# Reading a minibinder's interface with GbpR

The target is GbpR, an HTH-type transcriptional regulator from Alphaproteobacteria: MILAKNYNQMNIPNGLKLRHLEAFLTVAEAGTISAAARQRNVSQPALSKTISELEGLLGAHLFERTGRRAVLTPAGENFRAHARAALQSLEAGVRDLSGQVAAGLVKVGLLPTVAGGFFPSVALAFSQARPDARIGIITGPNHYLLERLRGGKIDLMVGRMPRAADMAGLSFEYLYDEPILLVARAGHPALDLPVTDALLRYPLILPNPGAIIRQSVDQYLAAMGLSDLTPVFETVALPAAQTLLEGSEMLWFISRGVVAREIARGSLAALDLKSDYMAGAVGLTRKFTFDEDSHADLLARLLHRRVEEDCARR

The starting binder has 66 residues: MTQKEMDLVEDLLEMVVLHAKNALYSFQLIKEGPTGRDTRNFKFFTREARDDSDMARMIVEAAERR

Here is the predicted structure of the unmutated complex.
Amino acid sequence: MILAKNYNQMNIPNGLKLRHLEAFLTVAEAGTISAAARQRNVSQPALSKTISELEGLLGAHLFERTGRRAVLTPAGENFRAHARAALQSLEAGVRDLSGQVAAGLVKVGLLPTVAGGFFPSVALAFSQARPDARIGIITGPNHYLLERLRGGKIDLMVGRMPRAADMAGLSFEYLYDEPILLVARAGHPALDLPVTDALLRYPLILPNPGAIIRQSVDQYLAAMGLSDLTPVFETVALPAAQTLLEGSEMLWFISRGVVAREIARGSLAALDLKSDYMAGAVGLTRKFTFDEDSHADLLARLLHRRVEEDCARR
Amino acid sequence: MTQKEMDLVEDLLEMVVLHAKNALYSFQLIKEGPTGRDTRNFKFFTREARDDSDMARMIVEAAERR
């Protein structure tokens, strides 16, 4: 009853067909009606009629009436987004009913903190479960990966939670905590000091202002009453920072994942921040959707399973 | 308080609101059929809302001591 009531309240023109949406999207992508007609193996007059039928049903022009190119009106731009989402949702539903996993590419954006260990092991498990699928992995700064996610150029992003201002239309699924450390060269005199004394005595390297962890560091310093400290360098790049640290008495705030190897072999050492707040979540960020890509959903499930396996070994 | 400190506190409070919304969403999913994922998300978002509130308070308190 409730489902039937929801269908009866839909405001979709009775004559609107999938062929109208497909034709529209093909013309918008191809840039001319003639190119789209070739792609669909139909005559140009037949395709033009299909577009005119769609515009008549909607009561709006989706393409500009001038020139030979198929230039979208503002109404056309808005409808393209919704038409694409509707067809993608229908395709996902058909895949679920068939039980068939479509061959394809899952594109993943990784922040640097997960690229070296956690994610590659999950990606191997994915490849074994879906040998016909590919994973495309890109890395980059937070704002670059978010832009790619919003634009549909990656399917999910693995790393730290974005700022609230950047979360509109996105969801975050928690995986595990990763500490932010204050590190120095082996044998640094500050290793024996309270952290506030160390921060007042020695030069700082901070993460760049665009790095996601920079805000956490700024919050920590402000909570300690040290918001006036000025860094001598700003970087998250280990090769640059390692040279600076080894040649000086500088201190560096950085994610544990960046320096885990250097800590393990003793070339860098961490100061005790004595703070429950200097950790950040690693998780997966993706668009809210009612459609699920079965490849992306499997990868997400494998990410969560890996976390559960790591917790069971404790 | 400096402008930088005011911006940090505002950002933290915006995160508190986001975490609370995400906690509610996670709880609604738990009500429909709990999974380990949804339970971890709920615990995470409620913890982060608490921790961001604590941090915002500590920044204001530190500024008051000056």

The binder lays two helices across the site. Helix 1 meets a largely nonpolar patch around target Met161 and Ala164, and a target helix carrying Gln215, Asp218 and Gln219. Helix 2 runs from target His304 and Glu308, past Phe172 and Tyr174, to Tyr277 and Ala223. Every substitution below is in the binder.

All structures and outcomes here are computed predictions, not laboratory measurements.

## Helix 1 and the connecting loop

Problem: Would phenylalanine in place of Leu12 tighten or loosen the grip on the target?

Solution: Loosen it greatly, the prediction says. Leu12 rests against target Gln219, and with phenylalanine the binder cannot be placed reliably. The ring may be too bulky for that space.

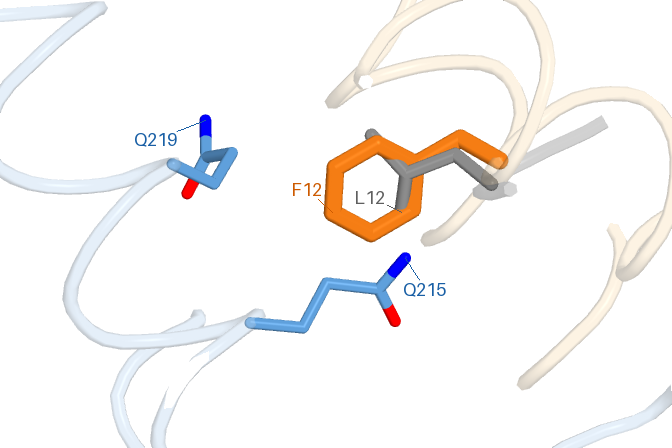
Phenylalanine (orange) in place of Leu12 (gray), with target Gln215 and Gln219 (blue). These views use one predicted model apiece and draw its polar contacts as dashes; some don't hold up in repeat predictions, and the text doesn't count them.

Problem: A design with serine in place of Thr35 binds about as well as the running best. True or false?

Solution: True, predicted binding is about equal. Neither loop residue keeps contact with the target. Binder Tyr25 picks up a contact with target Ala4 to no clear benefit, and the starting design remains the running best.

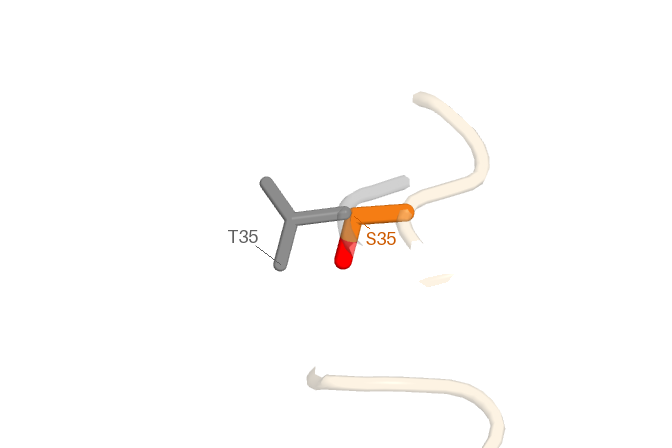
Serine in place of Thr35, with no target residue near enough to show.

Problem: Would tyrosine in place of Asp11 hurt the binder's grip?

Solution: Yes, it is expected to weaken binding. Tyrosine still touches target Gln215 but gives up aspartate's hydrogen bond to it. Binder Met15 and Leu18 also lose contact with target Met161, and Met15 with target Arg163, suggesting that the larger side chain shifts helix 1.

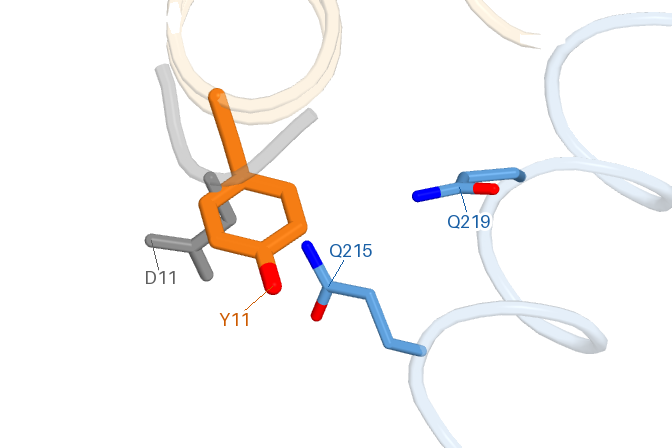
Tyrosine in place of Asp11, with target Gln215 and Gln219.

## On and around the two helical faces

Problem: Would alanine in place of Asp38, with valine in place of Ala49, tighten or loosen the grip?

Solution: Tighten it, as modelled, and this design becomes the running best. Neither helix 2 position holds a target contact before or after, so contacts do not explain the gain. The binder's own fold may benefit, though neither substitution can be credited alone.

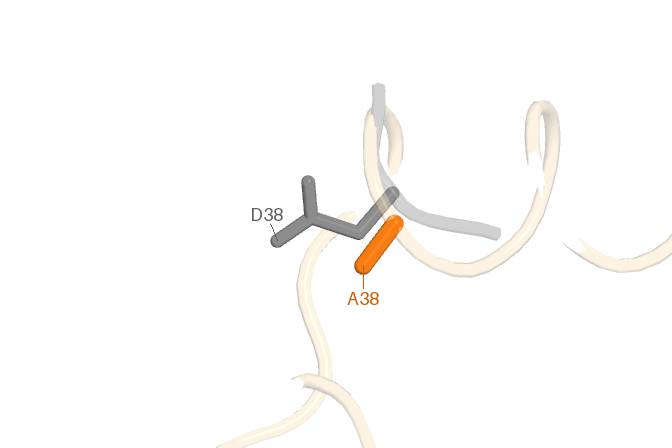
Alanine in place of Asp38, with no target residue near enough to show.

Problem: Histidine in place of Glu5, with tyrosine in place of Arg40, leaves binding about equal. True or false?

Solution: False; predicted binding is far worse. On helix 1, His5 keeps the hydrogen bond to target Ser227. On helix 2, Tyr40 trades arginine's salt bridge with target Glu308 and hydrogen bond to His304 for contact with target Tyr174 and a hydrogen bond to the Leu175 backbone. Binder Asn41 and Phe44 lose contacts too. Losing the charge pair is a plausible cause, but it is not isolated.

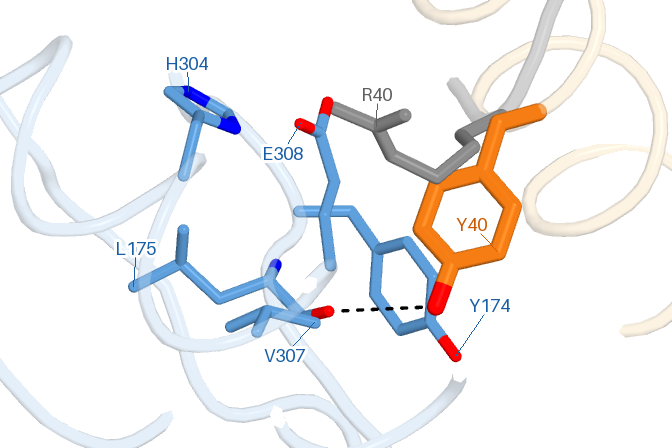
Tyrosine in place of Arg40, with target Tyr174, Leu175, His304 and Glu308.

Problem: Would lysine in place of Leu8, with histidine in place of Asp11, hurt the grip?

Solution: Yes, computed binding falls sharply, and no dependable bound structure emerges. Leu8 normally lies against target Asp218 and Gln219, while Asp11 hydrogen-bonds to target Gln215. Disturbing consecutive turns of helix 1 may cost more than lysine could gain from the nearby aspartate.

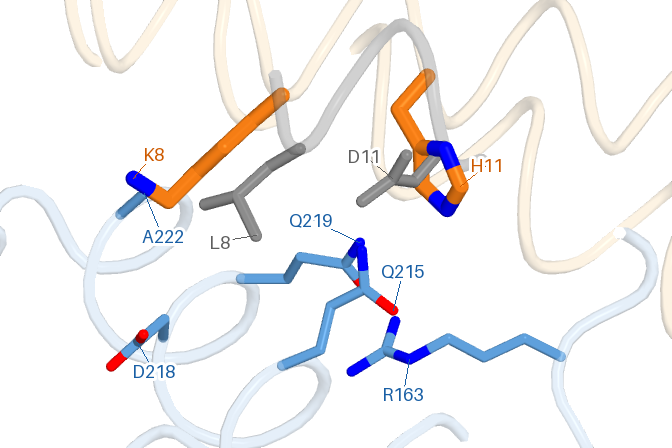
Lysine in place of Leu8 and histidine in place of Asp11, with target Gln215, Asp218 and Gln219.

Problem: Would glycine in place of Asn22 tighten or loosen the grip?

Solution: Tighten it, by prediction, so Gly22 joins the running best. Asn22, on helix 1, only grazes target Met161, and glycine makes no lasting contact. Elsewhere, binder Arg40 gains contact with target Val307. Glycine usually destabilizes helices, but removing a polar group beside a nonpolar patch may let the binder settle better.

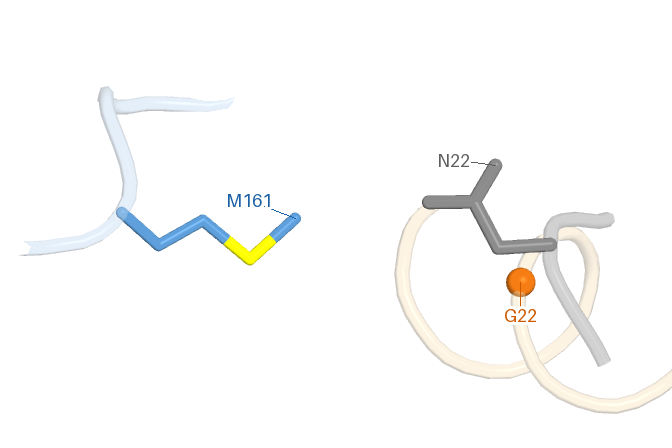
Glycine in place of Asn22, with target Met161.

Problem: A design with leucine in place of Phe44 and lysine in place of Arg47 roughly matches the running best. True or false?

Solution: False; it is predicted to bind far worse. On helix 2, Leu44 still meets target Phe172, Tyr174 and Ala281, but Lys47 drops the salt bridge to target Asp177. Binder Lys4 also loses its bridge to target Asp218. Lysine's shorter reach and leucine's smaller surface could both contribute.

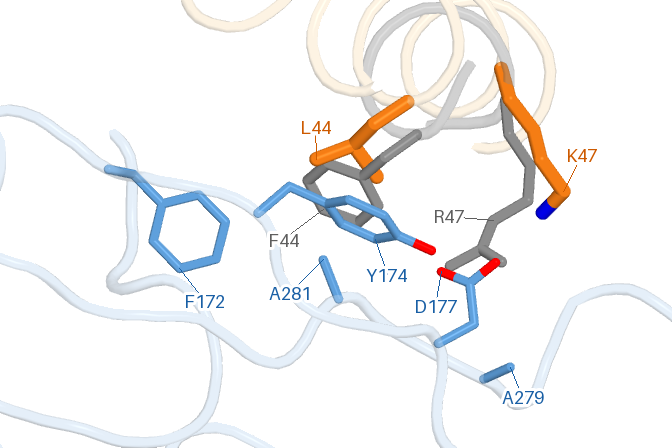
Leucine in place of Phe44 and lysine in place of Arg47, with target Phe172, Tyr174, Asp177 and Ala281.

Problem: Would asparagine in place of Leu12, with leucine in place of Met15, hurt the grip?

Solution: Yes, modelled binding is much weaker, with no trustworthy placement on the target. In the running best, Leu12 touches target Gln219, and Met15 touches target Arg163 and Ala164. Making one polar and the other branched may spoil the fit of helix 1.

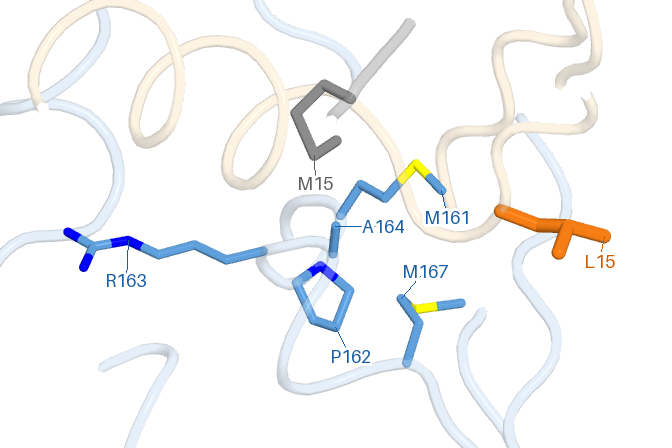
Leucine in place of Met15, overlaid on the running best's pose, with target Met161, Arg163 and Ala164.

Problem: Would phenylalanine in place of Leu18, with tyrosine in place of Arg65, tighten or loosen the grip?

Solution: Loosen it considerably, in the prediction. Phe18 keeps leucine's target partners, Met161, Ala164 and Met167, while Tyr65, at the end of helix 2, loses a glancing touch on target Ala223. Binder Lys4 exchanges its salt bridge with target Asp218 for a hydrogen bond to the Ser227 backbone, and binder Asn41 and Phe44 gain contacts. Such scattered changes suggest that the whole binder shifts.

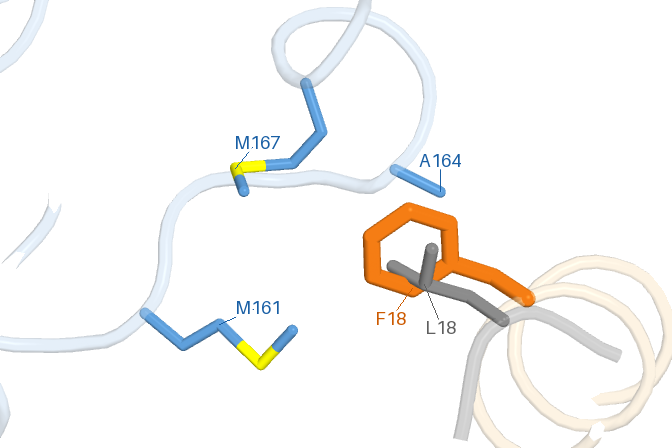
Phenylalanine in place of Leu18, with target Met161, Ala164 and Met167.

Problem: Histidine in place of Leu8, with methionine in place of Arg37, leaves binding about equal. True or false?

Solution: False; computed binding is far worse, and the binder's position becomes uncertain. Histidine puts a polar ring where leucine meets target Asp218 and Gln219. Methionine cannot make Arg37's salt bridge to target Glu173 and is a poor replacement for its hydrogen bond to His304. This design alone cannot separate the two effects.

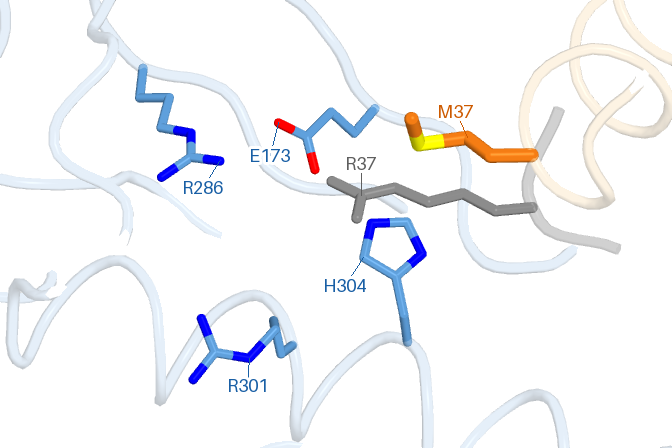
Methionine in place of Arg37, with target Glu173, Arg286 and His304.

## Helix 2, from target Tyr277 to His304

Problem: Would tyrosine in place of Asp51 hurt the grip?

Solution: No, it is predicted to improve it, and Tyr51 is carried forward. Aspartate touches only target Tyr277, whereas tyrosine also reaches target Asp276. The ring probably covers more of this loop while removing a negative charge near an acidic residue.

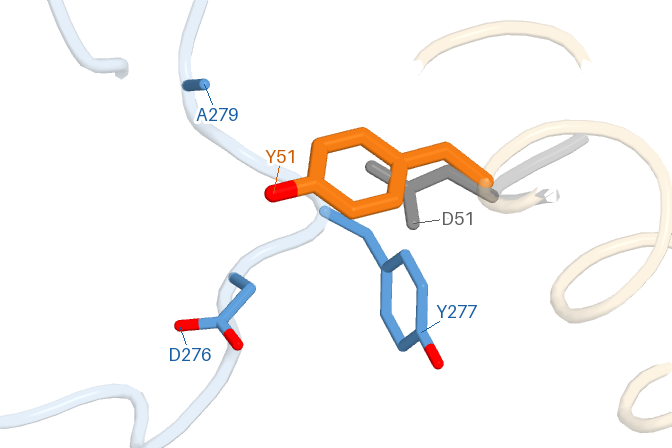
Tyrosine in place of Asp51, with target Asp276, Tyr277 and Ala279.

Problem: Would methionine in place of Arg37, with valine in place of Met55, tighten or loosen the grip?

Solution: Likely neither, as modelled, so the running best stands. Met37 still leans on target His304, losing arginine's polar bonds but also its possible repulsion from target Arg286. Val55 keeps target Gln219 and Tyr277 but not Tyr220, and binder Asp54 lets go of Tyr277. Since Met37 is tolerated here, His8 looks the likelier cause of the earlier drop.

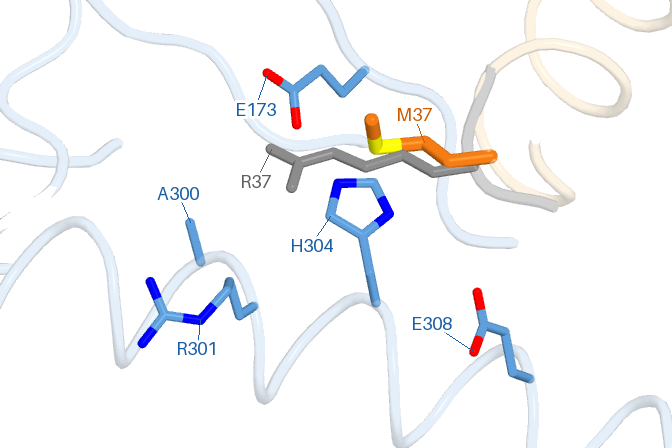
Methionine in place of Arg37, with target Glu173, His304 and Glu308.

## The rim and the surfaces around target Met161

Problem: A design with arginine in place of Gln28 binds about as well as the running best. True or false?

Solution: True, the prediction is about the same, and Gln28 stays. Neither side chain, late in helix 1, engages the target consistently.

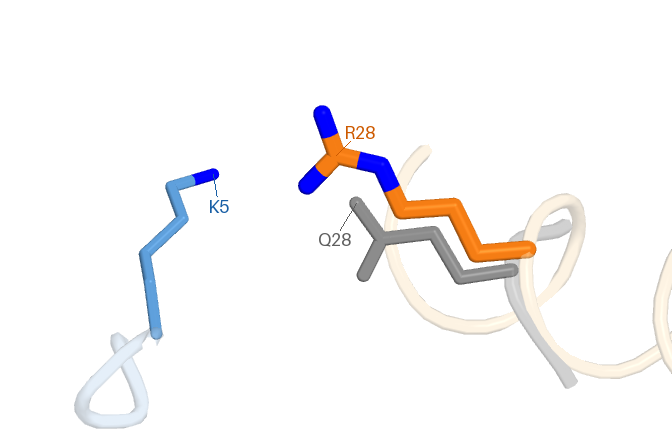
Arginine in place of Gln28, with target Lys5.

Problem: Would tyrosine in place of Phe44, with phenylalanine in place of Tyr51, hurt the grip?

Solution: No, binding is expected to hold steady, and the running best is unchanged. Position 44 keeps target Phe172, Tyr174 and Ala281, and position 51 keeps target Asp276 and Tyr277. The rings seem to matter more than the hydroxyl groups.

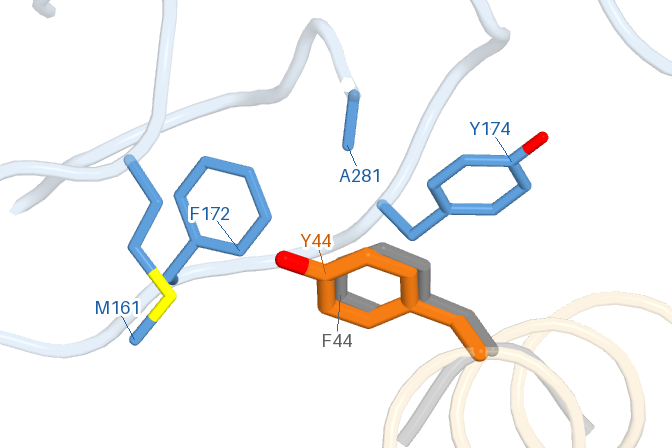
Tyrosine in place of Phe44, with target Met161, Phe172, Tyr174 and Ala281.

Problem: Would lysine in place of Met15 tighten or loosen the grip?

Solution: Loosen it, by prediction, so Met15 stays. Methionine nestles against target Met161, Arg163 and Ala164, while lysine merely brushes target Gln215 and Gln219. Its positive charge probably suits neither the nonpolar patch nor the arginine beside it.

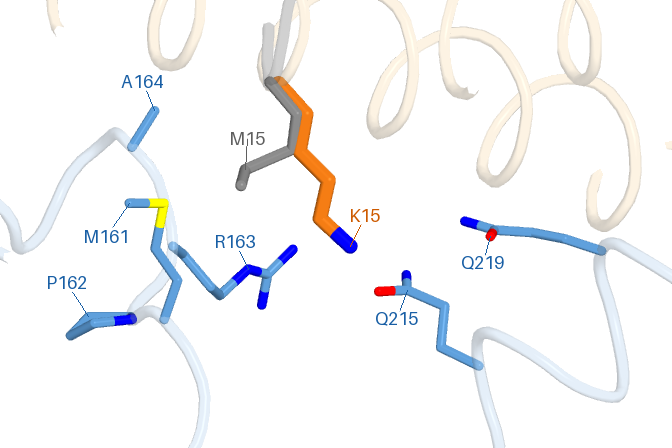
Lysine in place of Met15, with target Met161, Arg163, Ala164, Gln215 and Gln219.

## The whole interface

The overall best design has glycine in place of Asn22, alanine in place of Asp38, valine in place of Ala49 and tyrosine in place of Asp51. Its interface is confidently modelled, and it is predicted to bind far better than the start.

Its sequence is: MTQKEMDLVEDLLEMVVLHAKGALYSFQLIKEGPTGRATRNFKFFTREVRYDSDMARMIVEAAERR

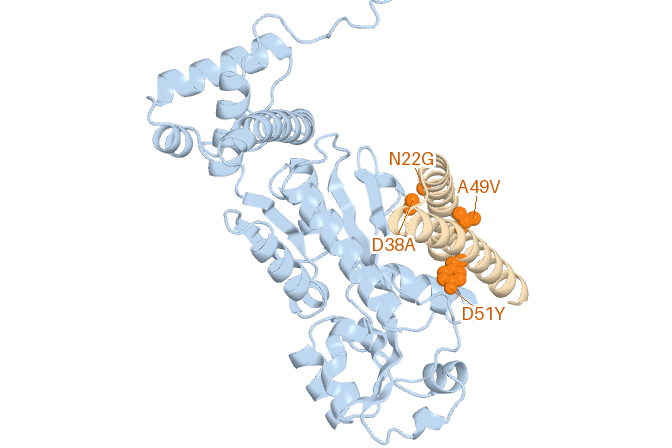
The final complex, with the target pale blue, the binder pale orange and side chains that differ from the start as orange spheres.

On helix 1, the predictions favor leucines at binder positions 8, 12 and 18, methionine at 15, and a small hydrogen-bonding partner for target Gln215, as Asp11 provides. Designs bringing rings or positive charges to these positions all fare worse, although several carry a second substitution. At position 22, glycine is preferred to asparagine.

On helix 2, they favor aromatic rings at 44 and 51, facing target Phe172 and Tyr277 respectively. Arginines at 40 and 47 appear worth keeping for their salt bridges to target Glu308 and Asp177, while 37 and 55 seem more forgiving. Ala38 and Val49 help when introduced together, without steady target contact. Above all, the predictions favor designs that avoid crowding helix 1 or breaking the charge pairs made by binder Lys4, Arg40 and Arg47.